A cysteine, set in a loop between a valine and a proline, is the most distinctive residue at this site on the periplasmic component of the mercuric transport protein from Thioalkalivibrio. All structures and outcomes described here are computed, and none has been measured.

The target sequence is: MKALTAACLLLLSLLMPAQATEVREVTLEVRGMVCPACPPNVVNALESVEGVTHVAVKLRERLVIVRFDASRTDVEALMQATDDAGYPSSLKE

The binder, a 63-residue miniprotein, starts as: SFMEFLDRVYDIIKRGLKRDPKRTMRDFQNLINRMKAAGDPNAMSLQYLLEEAYQDFQDEENQ

Structure prediction before any mutation:
């Protein structure tokens, strides 16, 4: 029982997948991000979208790289969020 | 302009990273923290710029 029980628990842990998230990453171009207050406003808008897990900024290129759970949100919602904040964006990838 | 300012600071950060990445990150983060305390509107943009420069530095190290 002891060795078989331990092996079963180890095998079960290998069968436990990363929980049901579909992580995707997109790059949005935000041409209006040309002022000192612009980057934090864009980032805050994107982070407020349910399902967004990380936002990285390439400020010199006016790009934001958004990592998100595709089962909870999508690119259209991300672009709407930046647009609603006053920063229209377009999909780069 | 703001974009020219970002380009100049990016170059300074990158040169520092090539010489001593740990010291460069510490020194720029300390500067940014003082700018935040002073209410400087450029503080967060420089924070993002520092992170961008560090990521580019790491990507170049992996090439």
């Amino acid at each position: 029982m002891k060795a078989l029980t331990a092996a079963c628990l180890l095998l079960l842990s290998l069968l436990m997948p990363a929980q049901a998230t579909e992580v995707r990453e997109v790059t949005l171009e935000v041409r209006g991000m040309v002022c000192p207050a612009c980057p934090p406003n864009v980032v805050n808008a994107l982070e407020s979208v349910e399902g967004v897990t990380h936002v990285a900024v390439k400020l010199r290129e006016r790009l934001v790289i958004v990592r998100f759970d595709a089962s909870r949100t999508d690119v259209e919602a991300l672009m709407q969020a930046t647009d609603d904040a006053g920063y229209p964006s377009s999909l780069k990838e | 302009s703001f974009m020219e300012f970002l380009d100049r600071v990016y170059d300074i950060i990158k040169r520092g990273l090539k010489r001593d990445p740990k010291r460069t990150m510490r020194d720029f983060q300390n500067l940014i923290n003082r700018m935040k305390a002073a209410g400087d509107p450029n503080a967060m943009s420089l924070q993002y710029l520092l992170e961008e420069a560090y990521q580019d530095f790491q990507d170049e190290e992996n090439q």

The site runs from the target's Met33–Pro36 loop into a helix bearing Ala37, Pro39, Pro40 and Val43, and also takes in Val57 to Arg60. The binder meets it with helices 1 and 3. Each step modifies the current lead, initially the starting design, and is compared with it.

What do Y10E in helix 1 and N42F in helix 3 do together? The modelled interaction gets weaker. Binder Tyr10 originally lies against target Arg60, and Asn42 against target Pro36. Glutamate might seem a natural partner for arginine, but the variant has no reliable pose to show such a pairing.

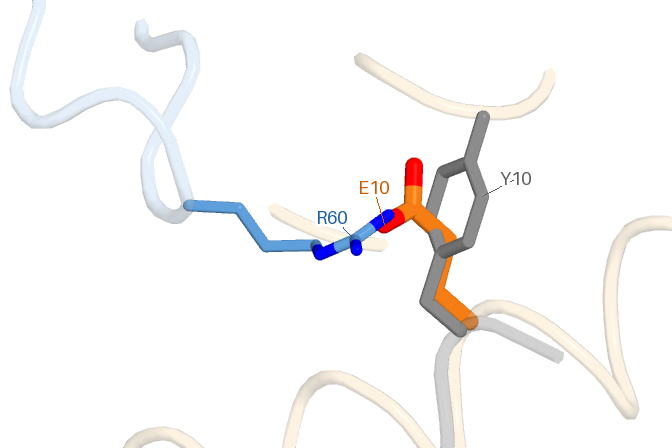
Y10E beside target Arg60, with the old side chain gray, the new one orange and target residues blue. Each close-up shows one of several predicted models, with close polar atoms joined by dashes; the text follows the consensus of the predictions, so the two can differ.

How do L6F and Y10H, both in helix 1, fare? They leave the modelled interaction much weaker, with no dependable pose. A bulky ring replaces the leucine touching target Leu59, and a smaller, more polar ring replaces the tyrosine at target Arg60. Either could spoil the fit.

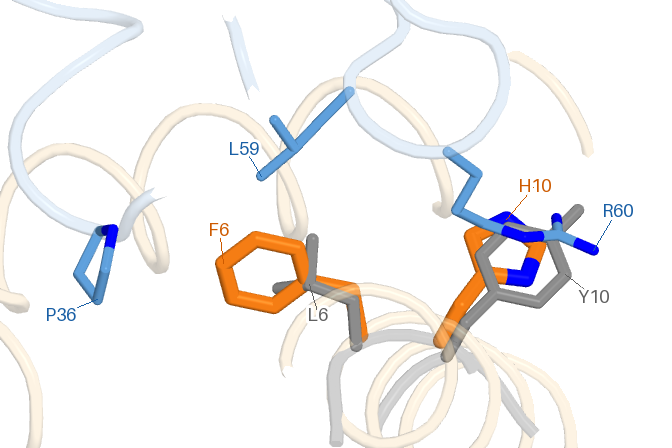
L6F and Y10H with target Pro36, Leu59 and Arg60.

What if Y10R is paired with L49Y in helix 3? The modelled interaction weakens sharply. Both original residues rest on target Arg60. The variant cannot be placed with confidence, though like charges may repel and the larger tyrosine may crowd the site.

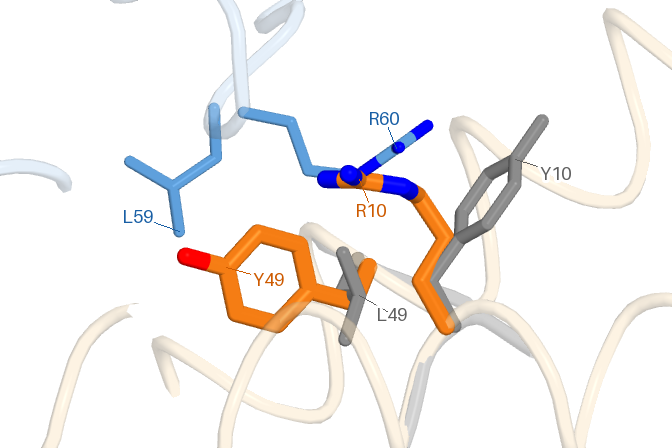
Y10R and L49Y, overlaid on the earlier pose, with target Leu59 and Arg60.

What comes of N42Y with P41V, in the loop before helix 3? The modelled interaction gets stronger, and this becomes the current lead. Binder Pro41 only grazes target Pro36 and Ala37, whereas valine settles against both. Tyr42 keeps the contact with target Pro36, and aromatic rings generally sit well on proline. Better nonpolar coverage is a plausible cause, though the credit cannot be divided.

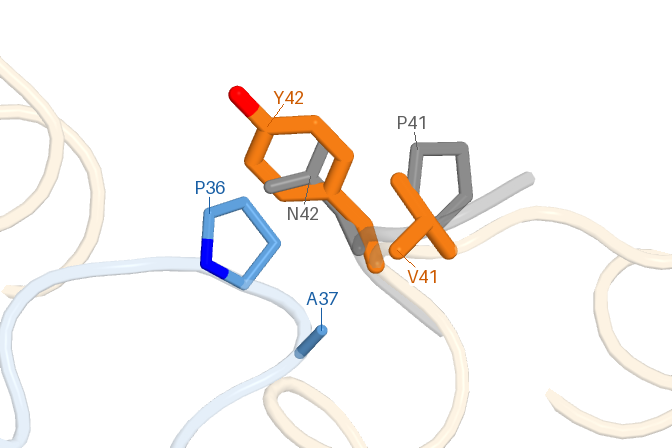
P41V and N42Y with target Pro36 and Ala37.

Where do M3W in helix 1 and E52V in helix 3 take the design? The modelled interaction becomes far weaker, and the pose uncertain. In the current lead, Met3 touches target Arg60, while Glu52 lies along target Lys58 and hydrogen-bonds to the backbone of Leu59. Valine's side chain cannot form such a bond, and tryptophan may be too bulky.

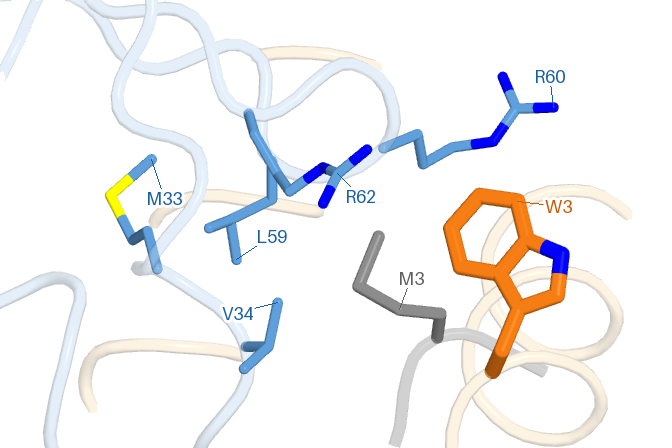
M3W, overlaid on the earlier pose, near target Val34, Leu59 and Arg60.

What happens with V41Y in the loop and Y48F in helix 3? The result is a weaker modelled interaction. Binder residue 41 still touches target Pro36 and Ala37, and Phe48, lacking only tyrosine's hydroxyl, still meets target Pro39, Pro40, Val43 and Val57. These unchanged contacts do not explain the loss.

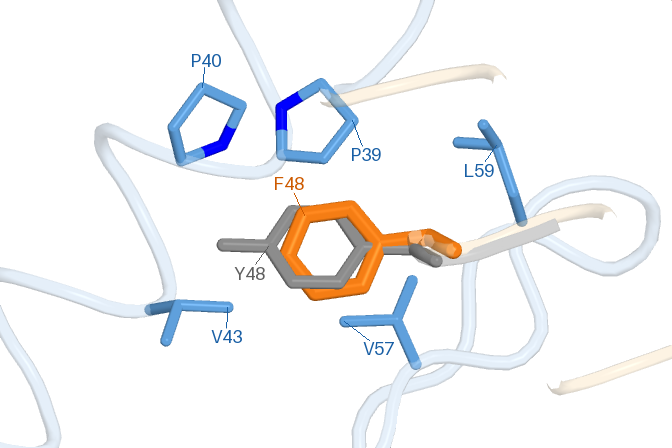
Y48F with target Pro39, Pro40, Val43, Val57 and Leu59.

How does the binder respond to Y10K and Y42F? Its modelled interaction gets much weaker, with no trustworthy pose. Lysine puts a positive charge where a ring lay on target Arg60, which seems more disruptive than removing a hydroxyl near target Pro36, but neither substitution is tested alone.

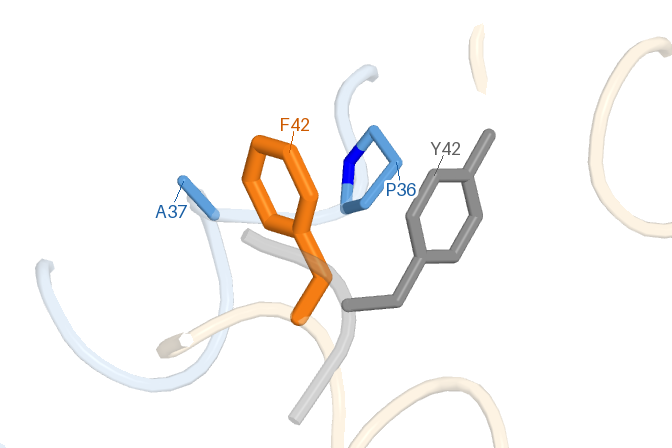
Y42F with target Pro36 and Ala37.

What follows from F2V in helix 1 together with V41P? The modelled interaction weakens greatly, and no convincing pose emerges. Binder Phe2 spans target Val34, Cys35 and Pro36, a stretch valine is probably too short to cover. Restoring Pro41 may also give up the closer fit against target Pro36 and Ala37.

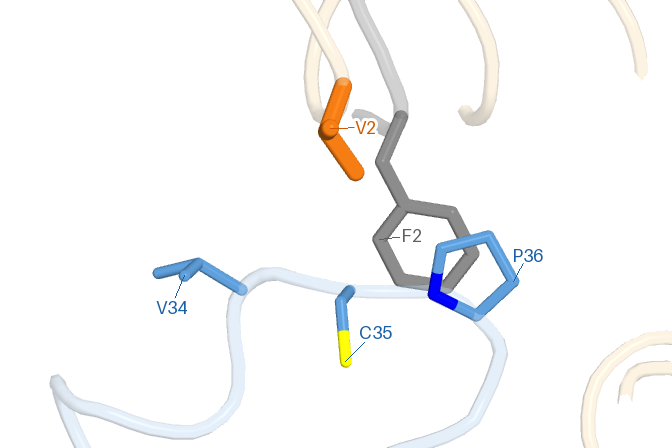
F2V with target Val34, Cys35 and Pro36.

And F2L combined with Y42F? The modelled interaction is far weaker, without a settled pose. Both original rings touch target Pro36. Leucine stays hydrophobic but lacks the flat face that Phe2 offers the cysteine loop, which may matter, as may the hydroxyl lost from Tyr42.

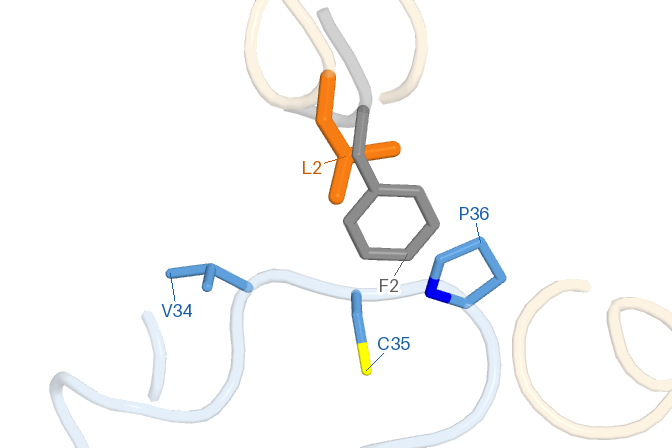
F2L with target Val34, Cys35 and Pro36.

What is the effect of Y10E with Y48W? A much weaker modelled interaction results. The ring on target Arg60 is gone, and tryptophan may not fit where Tyr48 nestles among target Pro39, Pro40, Val43 and Val57. With the pose uncertain, crowding is only a guess.

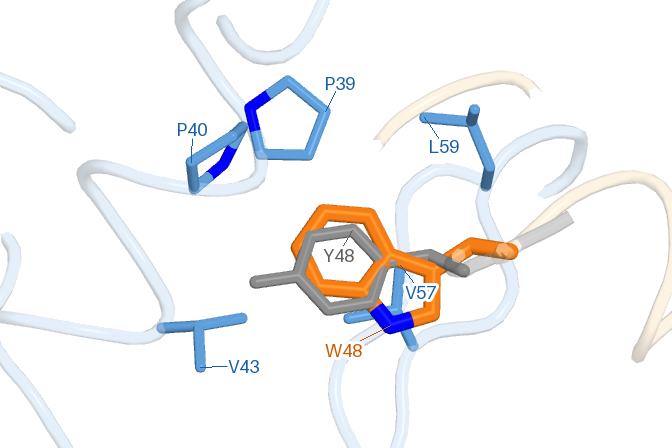
Y48W with target Pro39, Pro40, Val43, Val57 and Leu59.

What about L6I in helix 1 and A37E in the binder's helix 2? The modelled interaction gets much stronger, and both carry forward into the current lead. Ile6 touches target Leu59 as leucine did, but binder Phe2 now also reaches Leu59, and Met3 reaches target Val34. Isoleucine's different branching may let helix 1 seat more snugly. Binder residue 37 has no lasting target contact before or after, so any contribution from it is probably indirect.

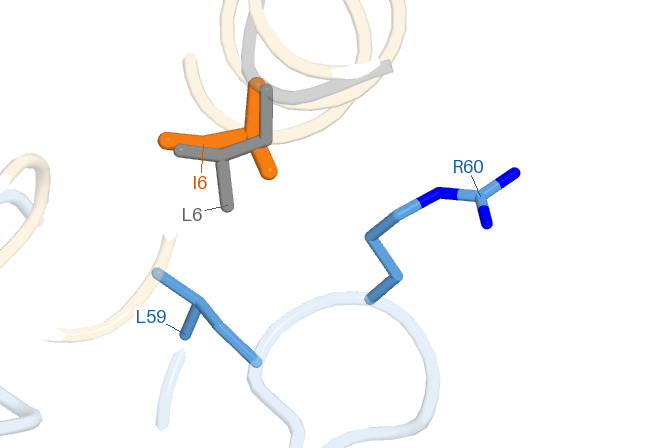
L6I with target Leu59 and Arg60.

How do S45T and L49M, both in helix 3, turn out? They make the modelled interaction far weaker. Thr45 keeps serine's hydrogen bond to the backbone of target Pro36 and adds contact with Pro39, while residue 49 switches from target Arg60 to Leu59. Meanwhile, binder Phe2 loses target Leu59, and Val41 loses target Pro36 and Ala37. Small changes in shape here apparently unsettle the surrounding fit.

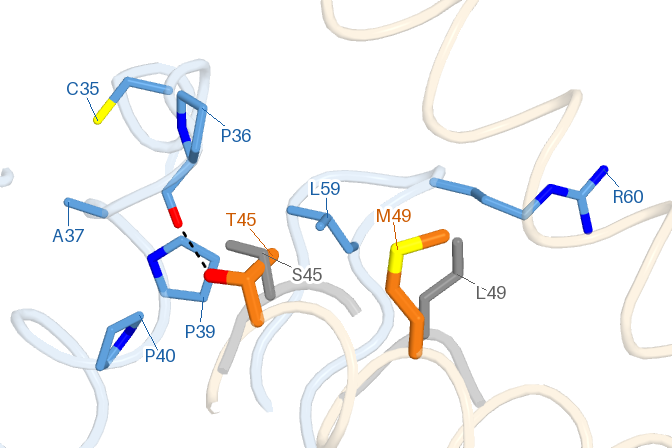
S45T and L49M with target Pro36, Pro39, Leu59 and Arg60.

What do F2G and Y42R bring? The modelled interaction weakens steeply. Phe2 covered target Val34, Cys35, Pro36 and Leu59, but glycine merely brushes Val34. Arg42 touches target Pro36 and Ala37, and binder Phe5, Ile6 and Met44 pick up target Pro36, Cys35 and Val43, respectively. However, binder Val41 loses target Pro36, and Tyr48 loses target Pro39 and Pro40, suggesting a shift into a poorer fit.

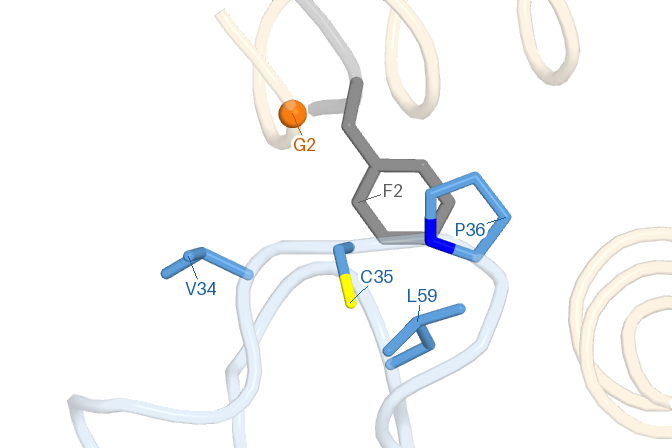
F2G with target Val34, Cys35, Pro36 and Leu59.

What happens when F2W accompanies Y10F? The modelled interaction gets far weaker. Phe10 stays on target Arg60, and Trp2 stays on target Val34, Cys35 and Pro36 but misses Leu59. Binder Met3 also loses target Val34, and Val41 loses target Pro36. The larger ring may push neighbours away, though the missing hydroxyl at position 10 could also count.

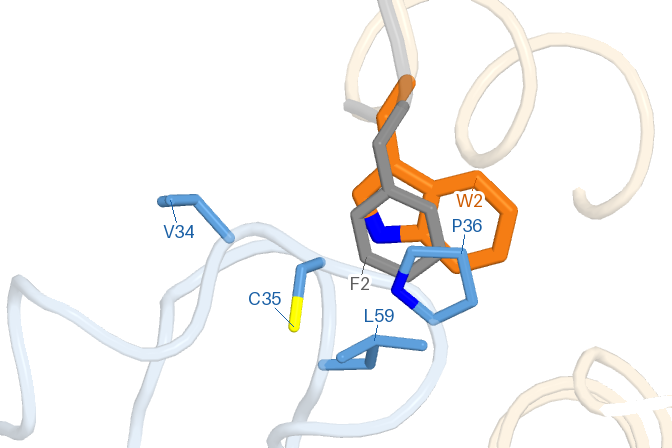
F2W with target Val34, Cys35, Pro36 and Leu59.

How does the pair F2R and Y10I perform? It gives a much weaker modelled interaction and no credible pose. Arginine brings charge to the largely nonpolar patch at target Val34 and Leu59, and isoleucine offers target Arg60 no ring. Both are plausible costs.

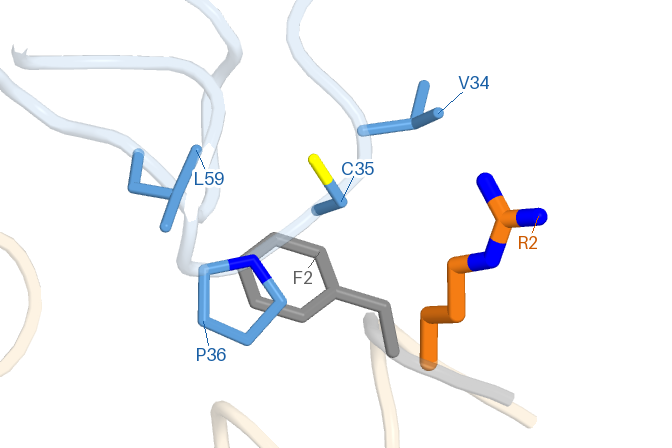
F2R with target Val34, Cys35, Pro36 and Leu59.

What if F2W comes with L49R? The modelled interaction becomes much weaker, and the binder's placement is unclear. Besides enlarging the ring at the cysteine loop, this step replaces the leucine on target Arg60 with a positive residue that may repel it.

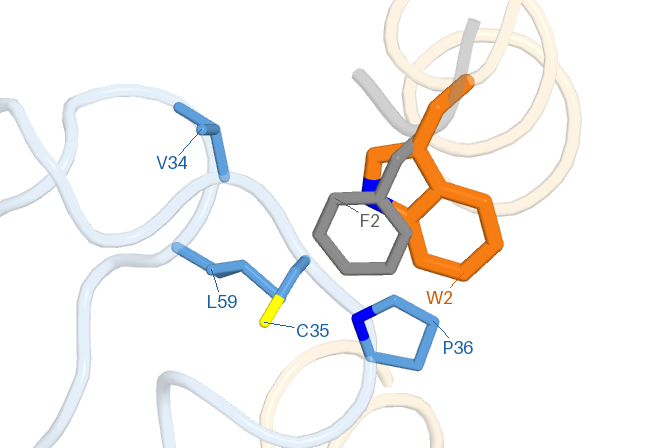
F2W, overlaid on the earlier pose, with target Val34, Cys35, Pro36 and Leu59.

Where do Y10R and E52N leave the design? The modelled interaction is far weaker, with no reliable pose. In the current lead, Glu52 lies along target Lys58 and Arg60 and hydrogen-bonds to the backbone of Leu59 and Arg60. The shorter, neutral asparagine may not reach, while Arg10 adds positive charge near an already positive patch.

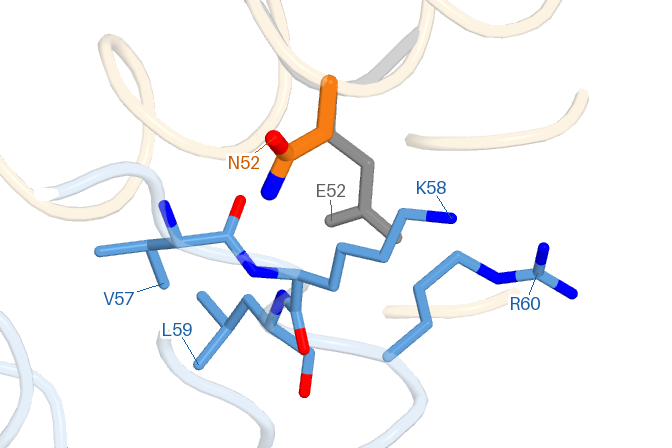
E52N, overlaid on the earlier pose, with target Val57, Lys58, Leu59 and Arg60.

The best design overall carries L6I, A37E, P41V and N42Y. Its modelled interaction is much stronger than the starting design's, and its interface is predicted with confidence.

Its sequence is: SFMEFIDRVYDIIKRGLKRDPKRTMRDFQNLINRMKEAGDVYAMSLQYLLEEAYQDFQDEENQ

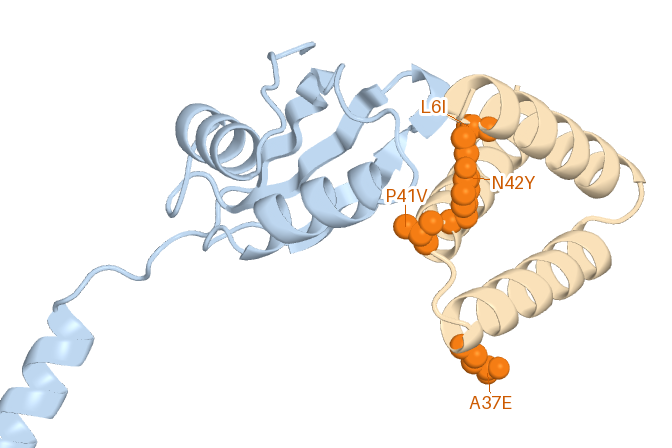
The final complex, with the target pale blue, the binder pale orange and side chains that differ from the start as orange spheres.

The predictions favor close nonpolar coverage of the target's cysteine loop, its prolines and Leu59. On the binder, that means phenylalanine at position 2, methionine at 3 and isoleucine at 6, with Val41 and Tyr42 over target Pro36, Met44 on target Pro40, and Tyr48 among target Pro39, Pro40, Val43 and Val57. Small, polar Ser45 supplies a hydrogen bond to the target backbone at Pro36.

Around target Arg60, the favored arrangement has binder Tyr10 and Leu49 lying against it, Asp7 forming a salt bridge, and the long, acidic Glu52 bonding to the nearby backbone. Because substitutions come in pairs, individual preferences remain inferences. With that caveat, the predictions argue against replacing binder Phe2, Tyr10, Tyr48 or Glu52, even with close relatives where tried, against reshaping Ser45 and Leu49, and against adding positive charge beside target Arg60.